Q: What surface of the target does this binder cover?

A: The target is a DUF1659 domain-containing protein from a Clostridia bacterium. The binder, an antibody Fv, covers a helix, the largely hydrophobic loop after it, and neighboring strands that display arginines.

Q: Here is the target sequence: MAVEKYPVRSTVTIQVETGLDGQGNPTFRNRTYNNVKPTADYADVYSVAEGLASLQIYPLAFVQLNEQSQLLEM

And here is the starting antibody: VH: QVQLKESGPGLVAPSQSLSITCTVSGFSDTKTVVNWVRQPPEKGLEWLGMINYNDFKLYNSALKSRLSITKDNSKSQVFLKMNSLQTDDTARYYCAMNTINQGKIYWGQGTLVTVSA VL: NIMMTQSPSSLAVSAGEKVTMSCKSSQSHYDDDDDELPLAWYQQKPGQSPKLLIYWASDRVSGVPDRFTGSGSGTDFTLTINSVQTEDLAVYYCHQPDYELTFGGGTKLEIK

Predicted starting complex, target first:
């Protein structure tokens, strides 16, 4: 019996830092992009995320990759 | 003072290739994305592509087969090449630079390229 | 491929009047947890480079007068100028960084 992992879906979330709240703590906004190939190279995903942030002026705080896979018995 | 300046050929014949240089001055940070955007006369802005500090590139999918973006970090220059020009490629061509960690964006003045026989 | 549609294509108003212009995207790919689309509005005055006014749908760039207000979510966004000044003569572009960094076709604002 062999079980194989099959990538199904990937999304990337960009977080930008939008300023400070009334107590001086940083505030953030998130945007999740759903059109990420499940097998995409992580460095390429990061570079795309930077490109998507490149015509706006909030600094990029982090990039989060979310991956979903199915396990199938072969 | 950060400044971007595009330098291009001005007039180009149809079917020829376009080369434009974006020169960045007054800037020392290394984490940037440079975007190329064009604007035909009396028409809107069209994004062409980008290159980041690690040579990663994205192109407008409708134009991808005709575009090449490269850079020379030692000269603080980014280059746009576009092949097989037609008259509807007549436009003002801009470079714009984003500083990813600082959230700043700088635009050049643009350079007019006219494609005419 | 996401298309950004702006309307109207042009308008003319008197100084002091309120102006509203629309930007619509052909698709929305939000997760439920997302903030507003990182939609930007650019102003381009005659003979000048584009200037960023609004980003993240509603946030004004420092130094942009508060008469400029961005709003909207999903696929429908608006830019409002509450009391138009003569220096607001420009073309206004929306821009969505989700796909190929697409710009709208623009709305030309003229002052009578």
């Amino acid at each position: 019996m062999a079980v194989e992992k099959y990538p199904v879906r990937s999304t990337v979330t960009i977080q930008v830092e939008t300023g400070l709240d009334g107590q001086g703590n940083p505030t953030f906004r998130n945007r999740t992009y759903n059109n990420v190939k499940p097998t995409a190279d992580y460095a390429d995903v990061y570079s795309v995320a930077e490109g998507l942030a490149s015509l706006q002026i909030y600094p990029l705080a982090f990039v989060q990759l979310n991956e979903q896979s199915q396990l199938l018995e072969m | 003072q950060v400044q971007l300046k595009e330098s291009g050929p001005g007039l180009v014949a149809p079917s020829q290739s376009l080369s434009i240089t974006c020169t960045v001055s007054g800037f020392s940070d290394t984490k940037t994305v440079v975007n190329w955007v064009r604007q035909p006369p009396e028409k809107g802005l069209e994004w062409l592509g980008m290159i980041n500090y690690n040579d990663f590139k994205l192109y407008n999918s409708a134009l991808k087969s005709r575009l090449s973006i490269t850079k020379d970090n030692s000269k603080s220059q980014v280059f746009l090449k576009m092949n097989s020009l037609q008259t509807d490629d007549t436009a003002r061509y801009y470079c714009a630079m984003n500083t990813i960690n600082q959230g700043k964006i700088y635009w050049g003045q643009g350079t007019l390229v006219t494609v005419s026989a | 491929n996401i298309m950004m549609t702006q309307s109207p294509s042009s308008l003319a108003v008197s100084a002091g009047e309120k102006v509203t212009m629309s930007c619509k995207s052909s698709q929305s790919h939000y997760d439920d947890d997302d903030d507003e689309l990182p939609l930007a509005w650019y102003q381009q005055k005659p003979g000048q480079s584009p200037k960023l006014l609004i980003y993240w749908a509603s946030d004004r760039v420092s130094g942009v007068p508060d008469r400029f207000t961005g709003s909207g979510s999903g696929t429908d966004f608006t830019l409002t100028i509450n009391s138009v000044q003569t220096e607001d003569l420009a073309v206004y572009y929306c821009h969505q960084p989700d796909y190929e960094l697409t710009f709208g076709g623009g709305t030309k604002l003229e002052i009578k």

How should I read the results?

A: Every structure and every effect on binding comes from modeling, and none has been checked by experiment. H: and L: mark the antibody's heavy and light chains, and unprefixed residues belong to the target. Numbering runs sequentially along each chain, not by an antibody scheme.

Q: What does H:N35K do?

A: H:Asn35, in CDR-H1, hydrogen-bonds to Ser54 and rests against Leu55. The mutant comes out far behind the starting design in the prediction. No reliable pose emerges, so its contacts are unknown, but a long, charged side chain may be hard to bury beside Leu55.

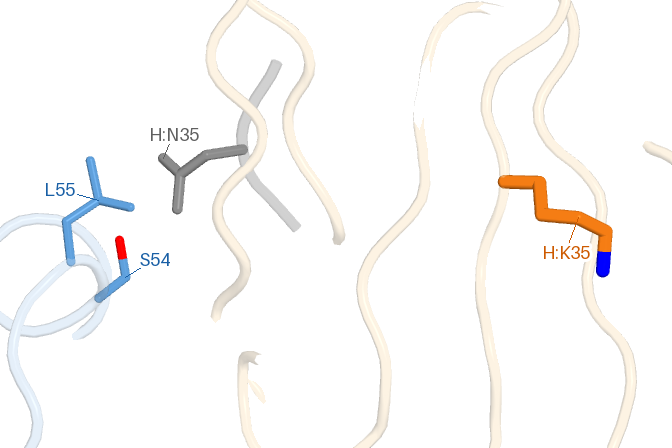
H:N35K laid onto the earlier pose, with the old side chain gray, the new one orange, and target residues Ser54 and Leu55 blue. Here and below, any dashes link polar atoms that lie close in one sampled model; the text counts only contacts that most of the models share.

Q: And H:N35M, replacing the same contacts with Ser54 and Leu55?

A: It scores about level with the start, which remains the running best. Methionine makes no steady contact, and the pose shifts: H:Met50 reaches Leu55, while H:Phe56 trades Ser47 for Gly51 and Leu52. The asparagine's hydrogen bond thus seems dispensable, pointing to charge as lysine's problem.

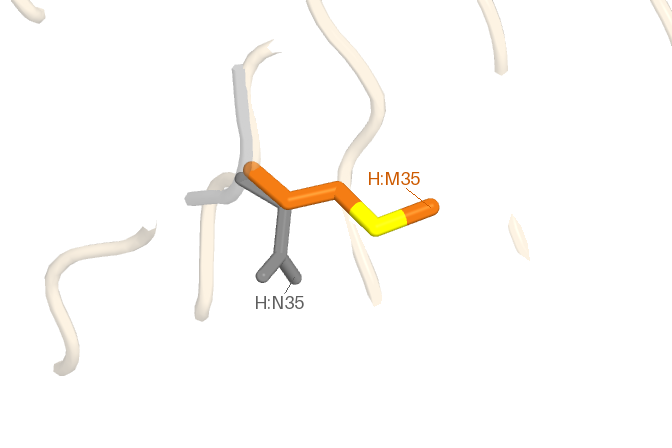
H:N35M, with the old binder laid onto the new pose and no target residue near enough to draw.

Q: What about L:L37I?

A: L:Leu37, in CDR-L1, only grazes Arg31. The mutation is a predicted gain and becomes the running best. Isoleucine has no steady target contact, but L:Glu36, L:Pro38 and L:Tyr99 gain hydrogen bonds to Asn30, Gln56 and Asn34, respectively, while L:Asp98 loses its bonds to Arg31 and Tyr33. Branching nearer the backbone may reshape the loop and help indirectly.

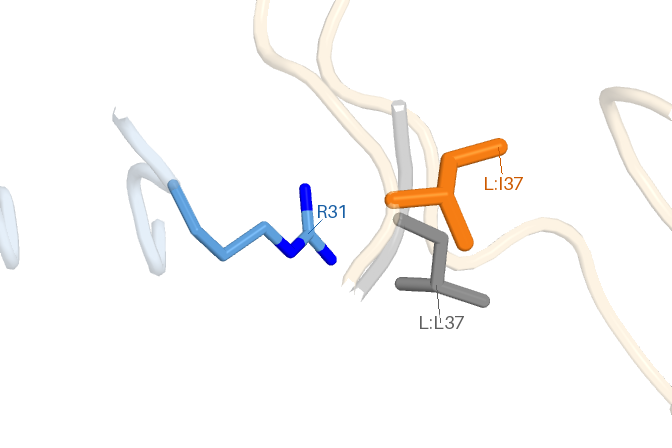
L:L37I beside target Arg31.

Q: How does L:P97E fare on that background?

A: L:Pro97, in CDR-L3, lies against Leu52 and makes a backbone hydrogen bond to Tyr33. The result is a large predicted loss. Glutamate reaches Leu55 and hydrogen-bonds to Gln56, but the proline's contacts go, as do heavy-chain contacts with Glu50, Leu55 and Gln56. Exchanging a rigid ring for a charge among leucines probably outweighs the new bond.

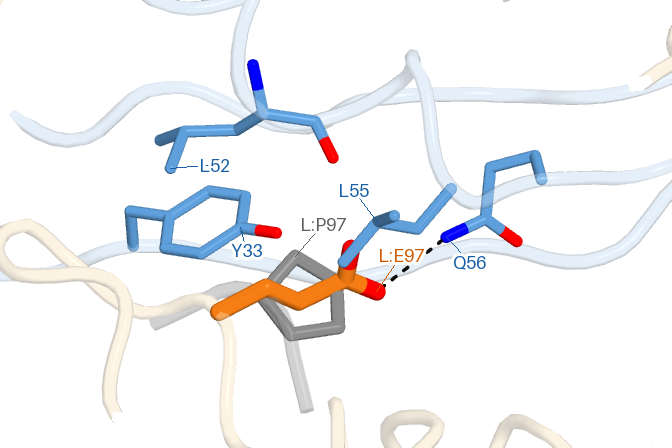
L:P97E with target Tyr33, Leu52, Leu55 and Gln56.

Q: What happens with H:N52Y?

A: H:Asn52, in CDR-H2, hydrogen-bonds to Ser47 on the helix. This mutant scores far below the running best and has no trustworthy pose. An aromatic ring may simply be too large for a spot this close to the helix.

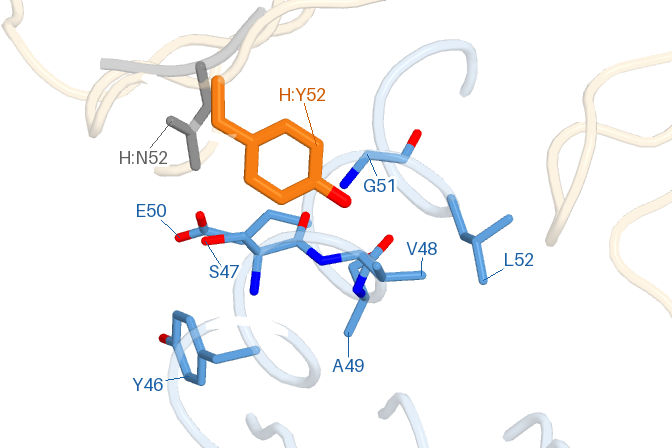
H:N52Y laid onto the earlier pose, beside target residues Tyr46 through Leu52.

Q: And H:Q102W?

A: H:Gln102, in CDR-H3, lightly brushes Ile57 and Pro59. Tryptophan comes out ahead in the prediction and is carried forward. It touches the same residues just as lightly, while L:Tyr55 gains contact with Gln56. These contacts do not clearly explain the improvement.

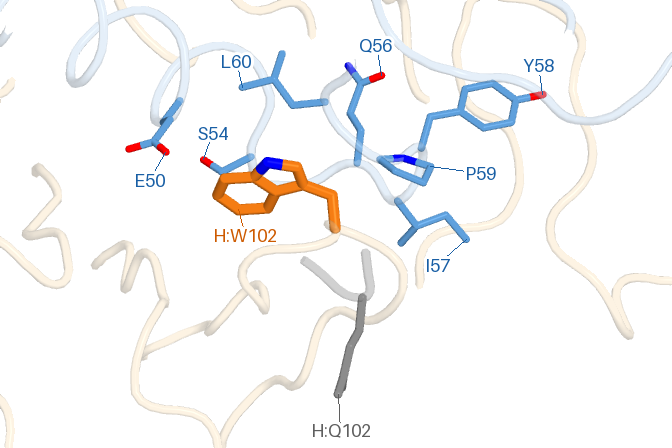
H:Q102W, with the old binder laid onto the new pose, near target Glu50, Ser54 and Gln56 through Leu60.

Q: What about H:K104M together with L:D59L?

A: H:Lys104, in CDR-H3, hardly reaches Ile57. L:Asp59, in CDR-L2, forms a salt bridge with Arg29 and both touches and hydrogen-bonds to Tyr58. The pair is far inferior by the score, and its pose is uncertain. Leucine can make neither polar bond, which is a plausible cause, but neither mutation is tested alone.

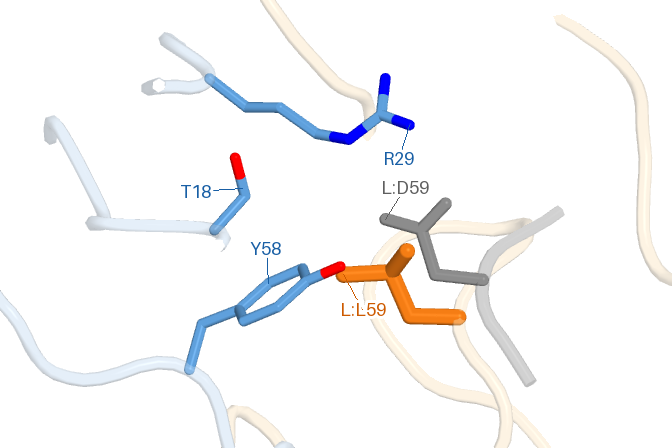
L:D59L laid onto the earlier pose, with target Thr18, Arg29 and Tyr58.

Q: How do L:V61P and L:D98G do together?

A: L:Val61, in CDR-L2, sits against Ile57, and L:Asp98, in CDR-L3, now only skims Arg31, Tyr33 and Leu52. The mutant comes out behind in the prediction. Proline keeps the Ile57 contact, and glycine still skims Tyr33 and Leu52, so the contacts explain little. Either mutation could disturb its loop by changing backbone flexibility.

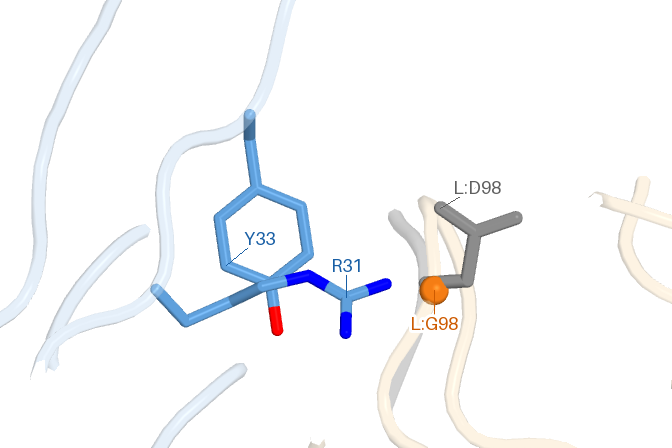
L:D98G with target Arg31 and Tyr33.

Q: And L:D35T with L:Y55P?

A: In the running best, L:Asp35 of CDR-L1 contacts Arg31 and Thr32, hydrogen-bonding to the latter's backbone and side chain. The framework residue L:Tyr55 lies across Gln56, Ile57 and Tyr58. This pair is superior by the score, and both mutations are kept. Threonine has no steady contact, proline retains Ile57 and Tyr58, and elsewhere contacts with Ile57 and Gln56 disappear. A predicted gain despite lost contacts has no evident explanation, and neither mutation can take the credit alone.

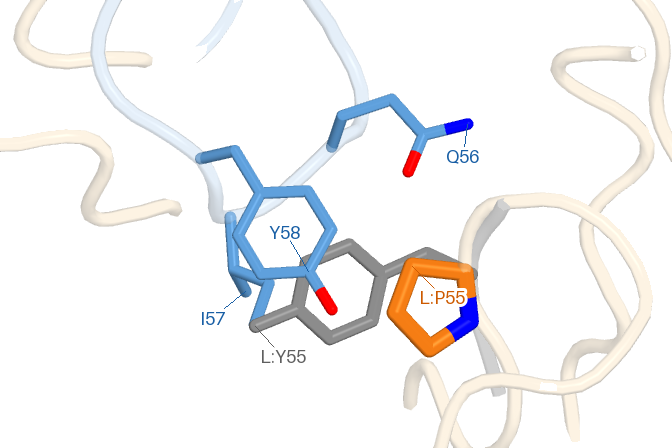
L:Y55P with target Gln56, Ile57 and Tyr58.

Q: What does H:G103I do?

A: H:Gly103, in CDR-H3, lies loosely along the target loop from Gln56 to Pro59. The predicted loss is large. Isoleucine settles against Pro59 and H:Ile105 gains Gln56 and Ile57, but contacts with Val48, Asn30 and Arg31 are lost elsewhere. Glycine's small size or backbone freedom probably helps the whole antibody seat itself.

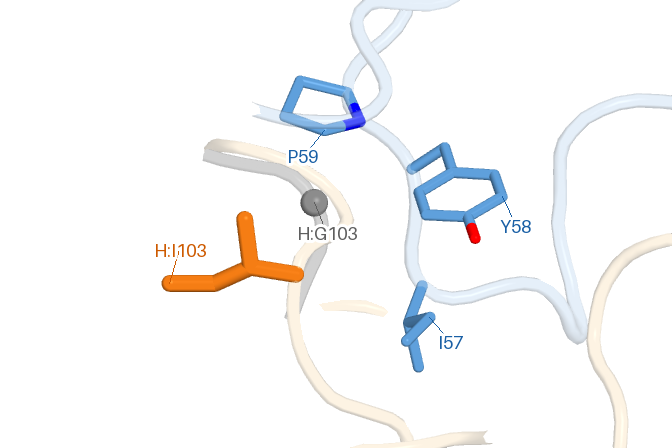
H:G103I with target Ile57, Tyr58 and Pro59.

Q: How about H:N98Q?

A: H:Asn98, in CDR-H3, touches Ser54 and hydrogen-bonds to the backbone of Leu55 and Gln56. Glutamine scores far below the running best. It keeps the Ser54 contact and the Gln56 bond but loses the bond to Leu55. Its extra methylene may crowd a closely fitted site.

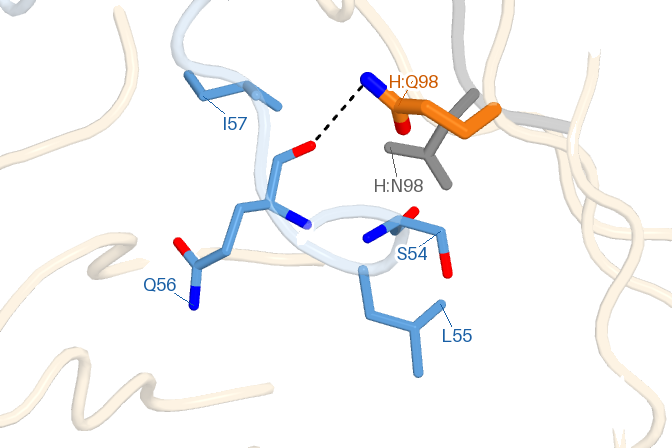
H:N98Q with target Ser54, Leu55, Gln56 and Ile57.

Q: And H:N98S, at that same site against Ser54, Leu55 and Gln56?

A: The prediction is essentially unchanged, so asparagine stays. Serine touches Ser54 and bonds to its backbone instead. Since both original hydrogen bonds can go with no clear penalty, glutamine's trouble is more likely its length than its missing bond.

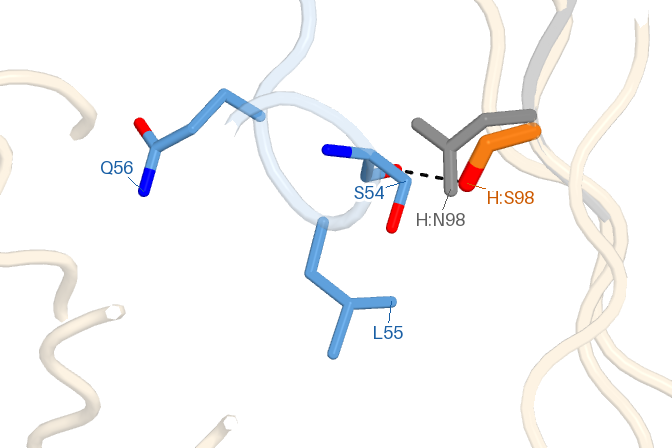
H:N98S with target Ser54, Leu55 and Gln56.

Q: What follows from L:P55G?

A: L:Pro55 rests against Ile57 and Tyr58. Glycine is inferior by the score. It only grazes Ile57, while H:Asn98 shifts its backbone bonding to Ser54 and L:Leu52 loses Gln56. This position seems to benefit from a side chain covering Ile57 and Tyr58, and perhaps from proline's rigidity.

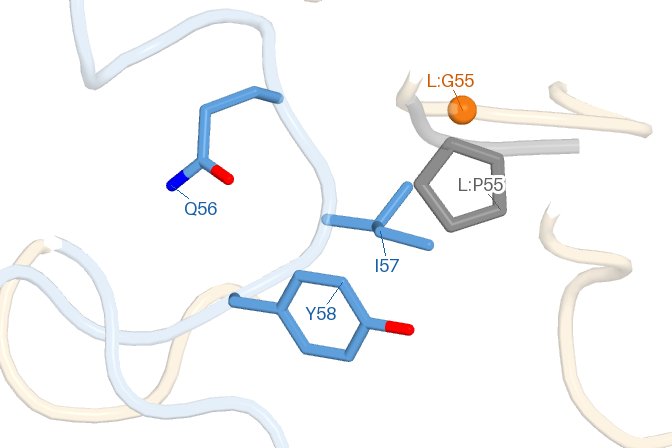
L:P55G with target Gln56, Ile57 and Tyr58.

Q: What about H:W102Y?

A: H:Trp102 has only glancing contact with Ile57 and Pro59. The mutant roughly ties in the prediction, and tryptophan is retained. Tyrosine brushes Pro59 alone. Either aromatic ring appears acceptable at this lightly engaged position.

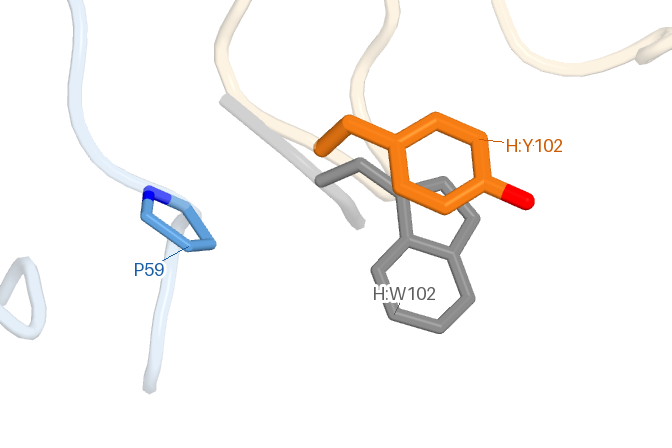
H:W102Y beside target Pro59.

Q: How does L:S58D with L:Y99F fare?

A: L:Ser58, in CDR-L2, scarcely meets Arg29. L:Tyr99, in CDR-L3, lies against Tyr33 and Leu52 and hydrogen-bonds to the Asn34 backbone. Together the mutations give a predicted loss. Aspartate gains a salt bridge with Arg29, and phenylalanine adds contacts with Asn35 and Val48 but loses the hydrogen bond. The missing hydroxyl may matter, or a second negative charge beside L:Asp59 may be costly; this mutant cannot distinguish the two.

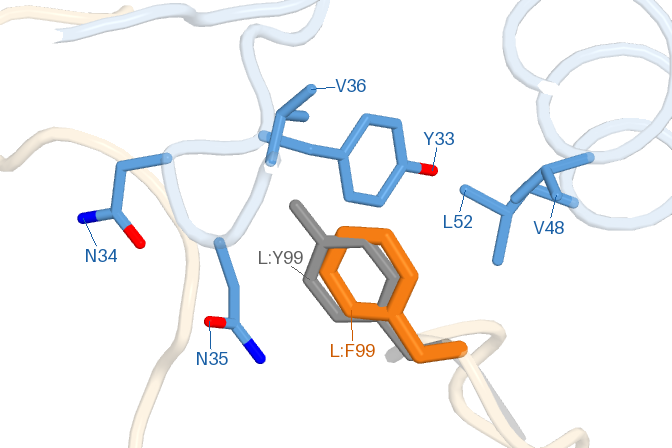
L:Y99F with target Tyr33 through Val36, Val48 and Leu52.

Q: And H:I105T?

A: H:Ile105, in CDR-H3, presses against Leu55. Threonine comes out behind in the prediction. It hydrogen-bonds to the Gln56 backbone but gives up Leu55, and H:Asn98 also loses its bond to that leucine. Nonpolar cover for Leu55 is probably worth more than the added polar contact.

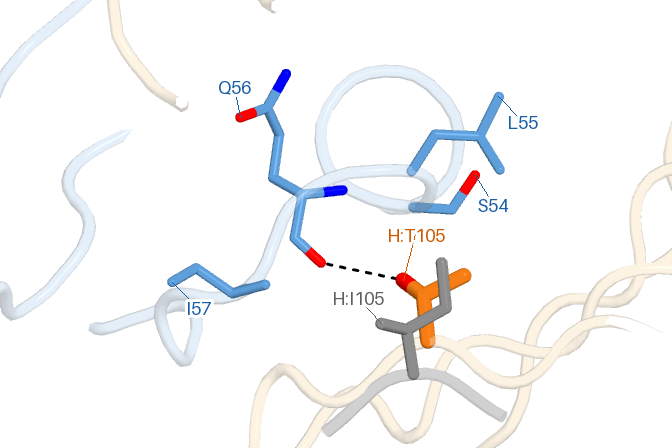
H:I105T with target Ser54, Leu55, Gln56 and Ile57.

Q: What do H:L58V and L:L101P do together?

A: H:Leu58, in CDR-H2, contacts Val48, and L:Leu101, in CDR-L3, contacts Leu52 and Leu55. The mutant scores far below the running best. Neither replacement holds a steady contact, and hydrogen bonds to Asn30, Asn34 and Leu55 vanish, although L:Asp98 regains Tyr33. Shorter side chains likely leave hydrophobic surface uncovered, and proline may distort its loop, but each mutation's share is unknown.

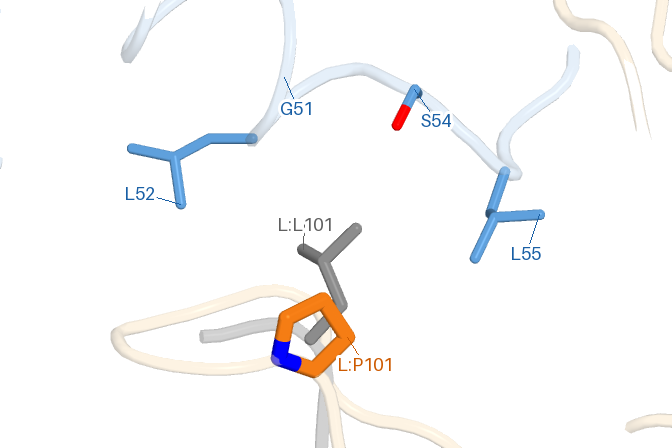
L:L101P with target Gly51, Leu52, Ser54 and Leu55.

Q: Which design is best overall?

A: The one carrying H:Q102W, L:D35T, L:L37I and L:Y55P. It scores far above the start, and its interface is predicted with moderate confidence. Its sequence is: VH: QVQLKESGPGLVAPSQSLSITCTVSGFSDTKTVVNWVRQPPEKGLEWLGMINYNDFKLYNSALKSRLSITKDNSKSQVFLKMNSLQTDDTARYYCAMNTINWGKIYWGQGTLVTVSA VL: NIMMTQSPSSLAVSAGEKVTMSCKSSQSHYDDDDTEIPLAWYQQKPGQSPKLLIPWASDRVSGVPDRFTGSGSGTDFTLTINSVQTEDLAVYYCHQPDYELTFGGGTKLEIK

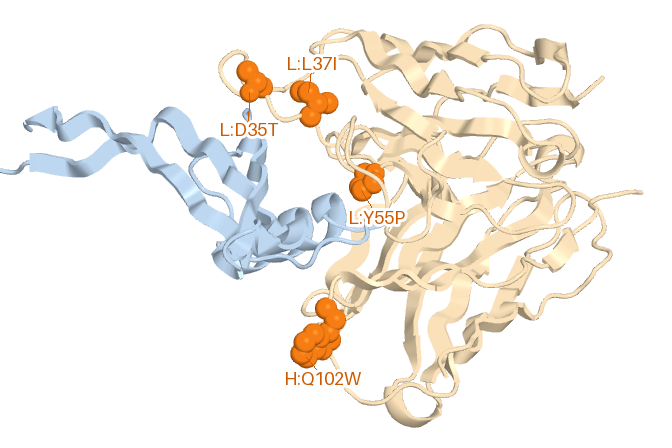
The whole final complex, with the target pale blue, the binder pale orange, and side chains that differ from the start as orange spheres.

Q: So what does this target want from a binder?

A: The predictions favor nonpolar cover over the helix and the following loop. H:Phe56 and H:Leu58 cover Val48, while L:Pro97, L:Tyr99 and L:Leu101 meet Leu52. Leu55 is surrounded by H:Ile105, H:Trp107, L:His95, L:Leu101 and L:Phe103, and L:Pro55 covers Ile57 and Tyr58.

Along the strands, the favored design meets the arginines with aromatic and acidic residues: L:Trp56 spans Arg29 and Arg31, L:Asp59 pairs with Arg29, and L:Asp34 pairs with Arg31. Close-fitting positions appear to prefer small residues, namely H:Asn52, H:Gly103, and asparagine or serine at H:98. Positions with little direct contact matter too, with isoleucine favored at L:37 and an aromatic ring at H:102.

The predictions argue against placing charge beside Leu55, enlarging those small residues, or trimming hydrophobic side chains that cover the target. They also give little reason to chase an extra hydrogen bond or salt bridge at the expense of the existing fit.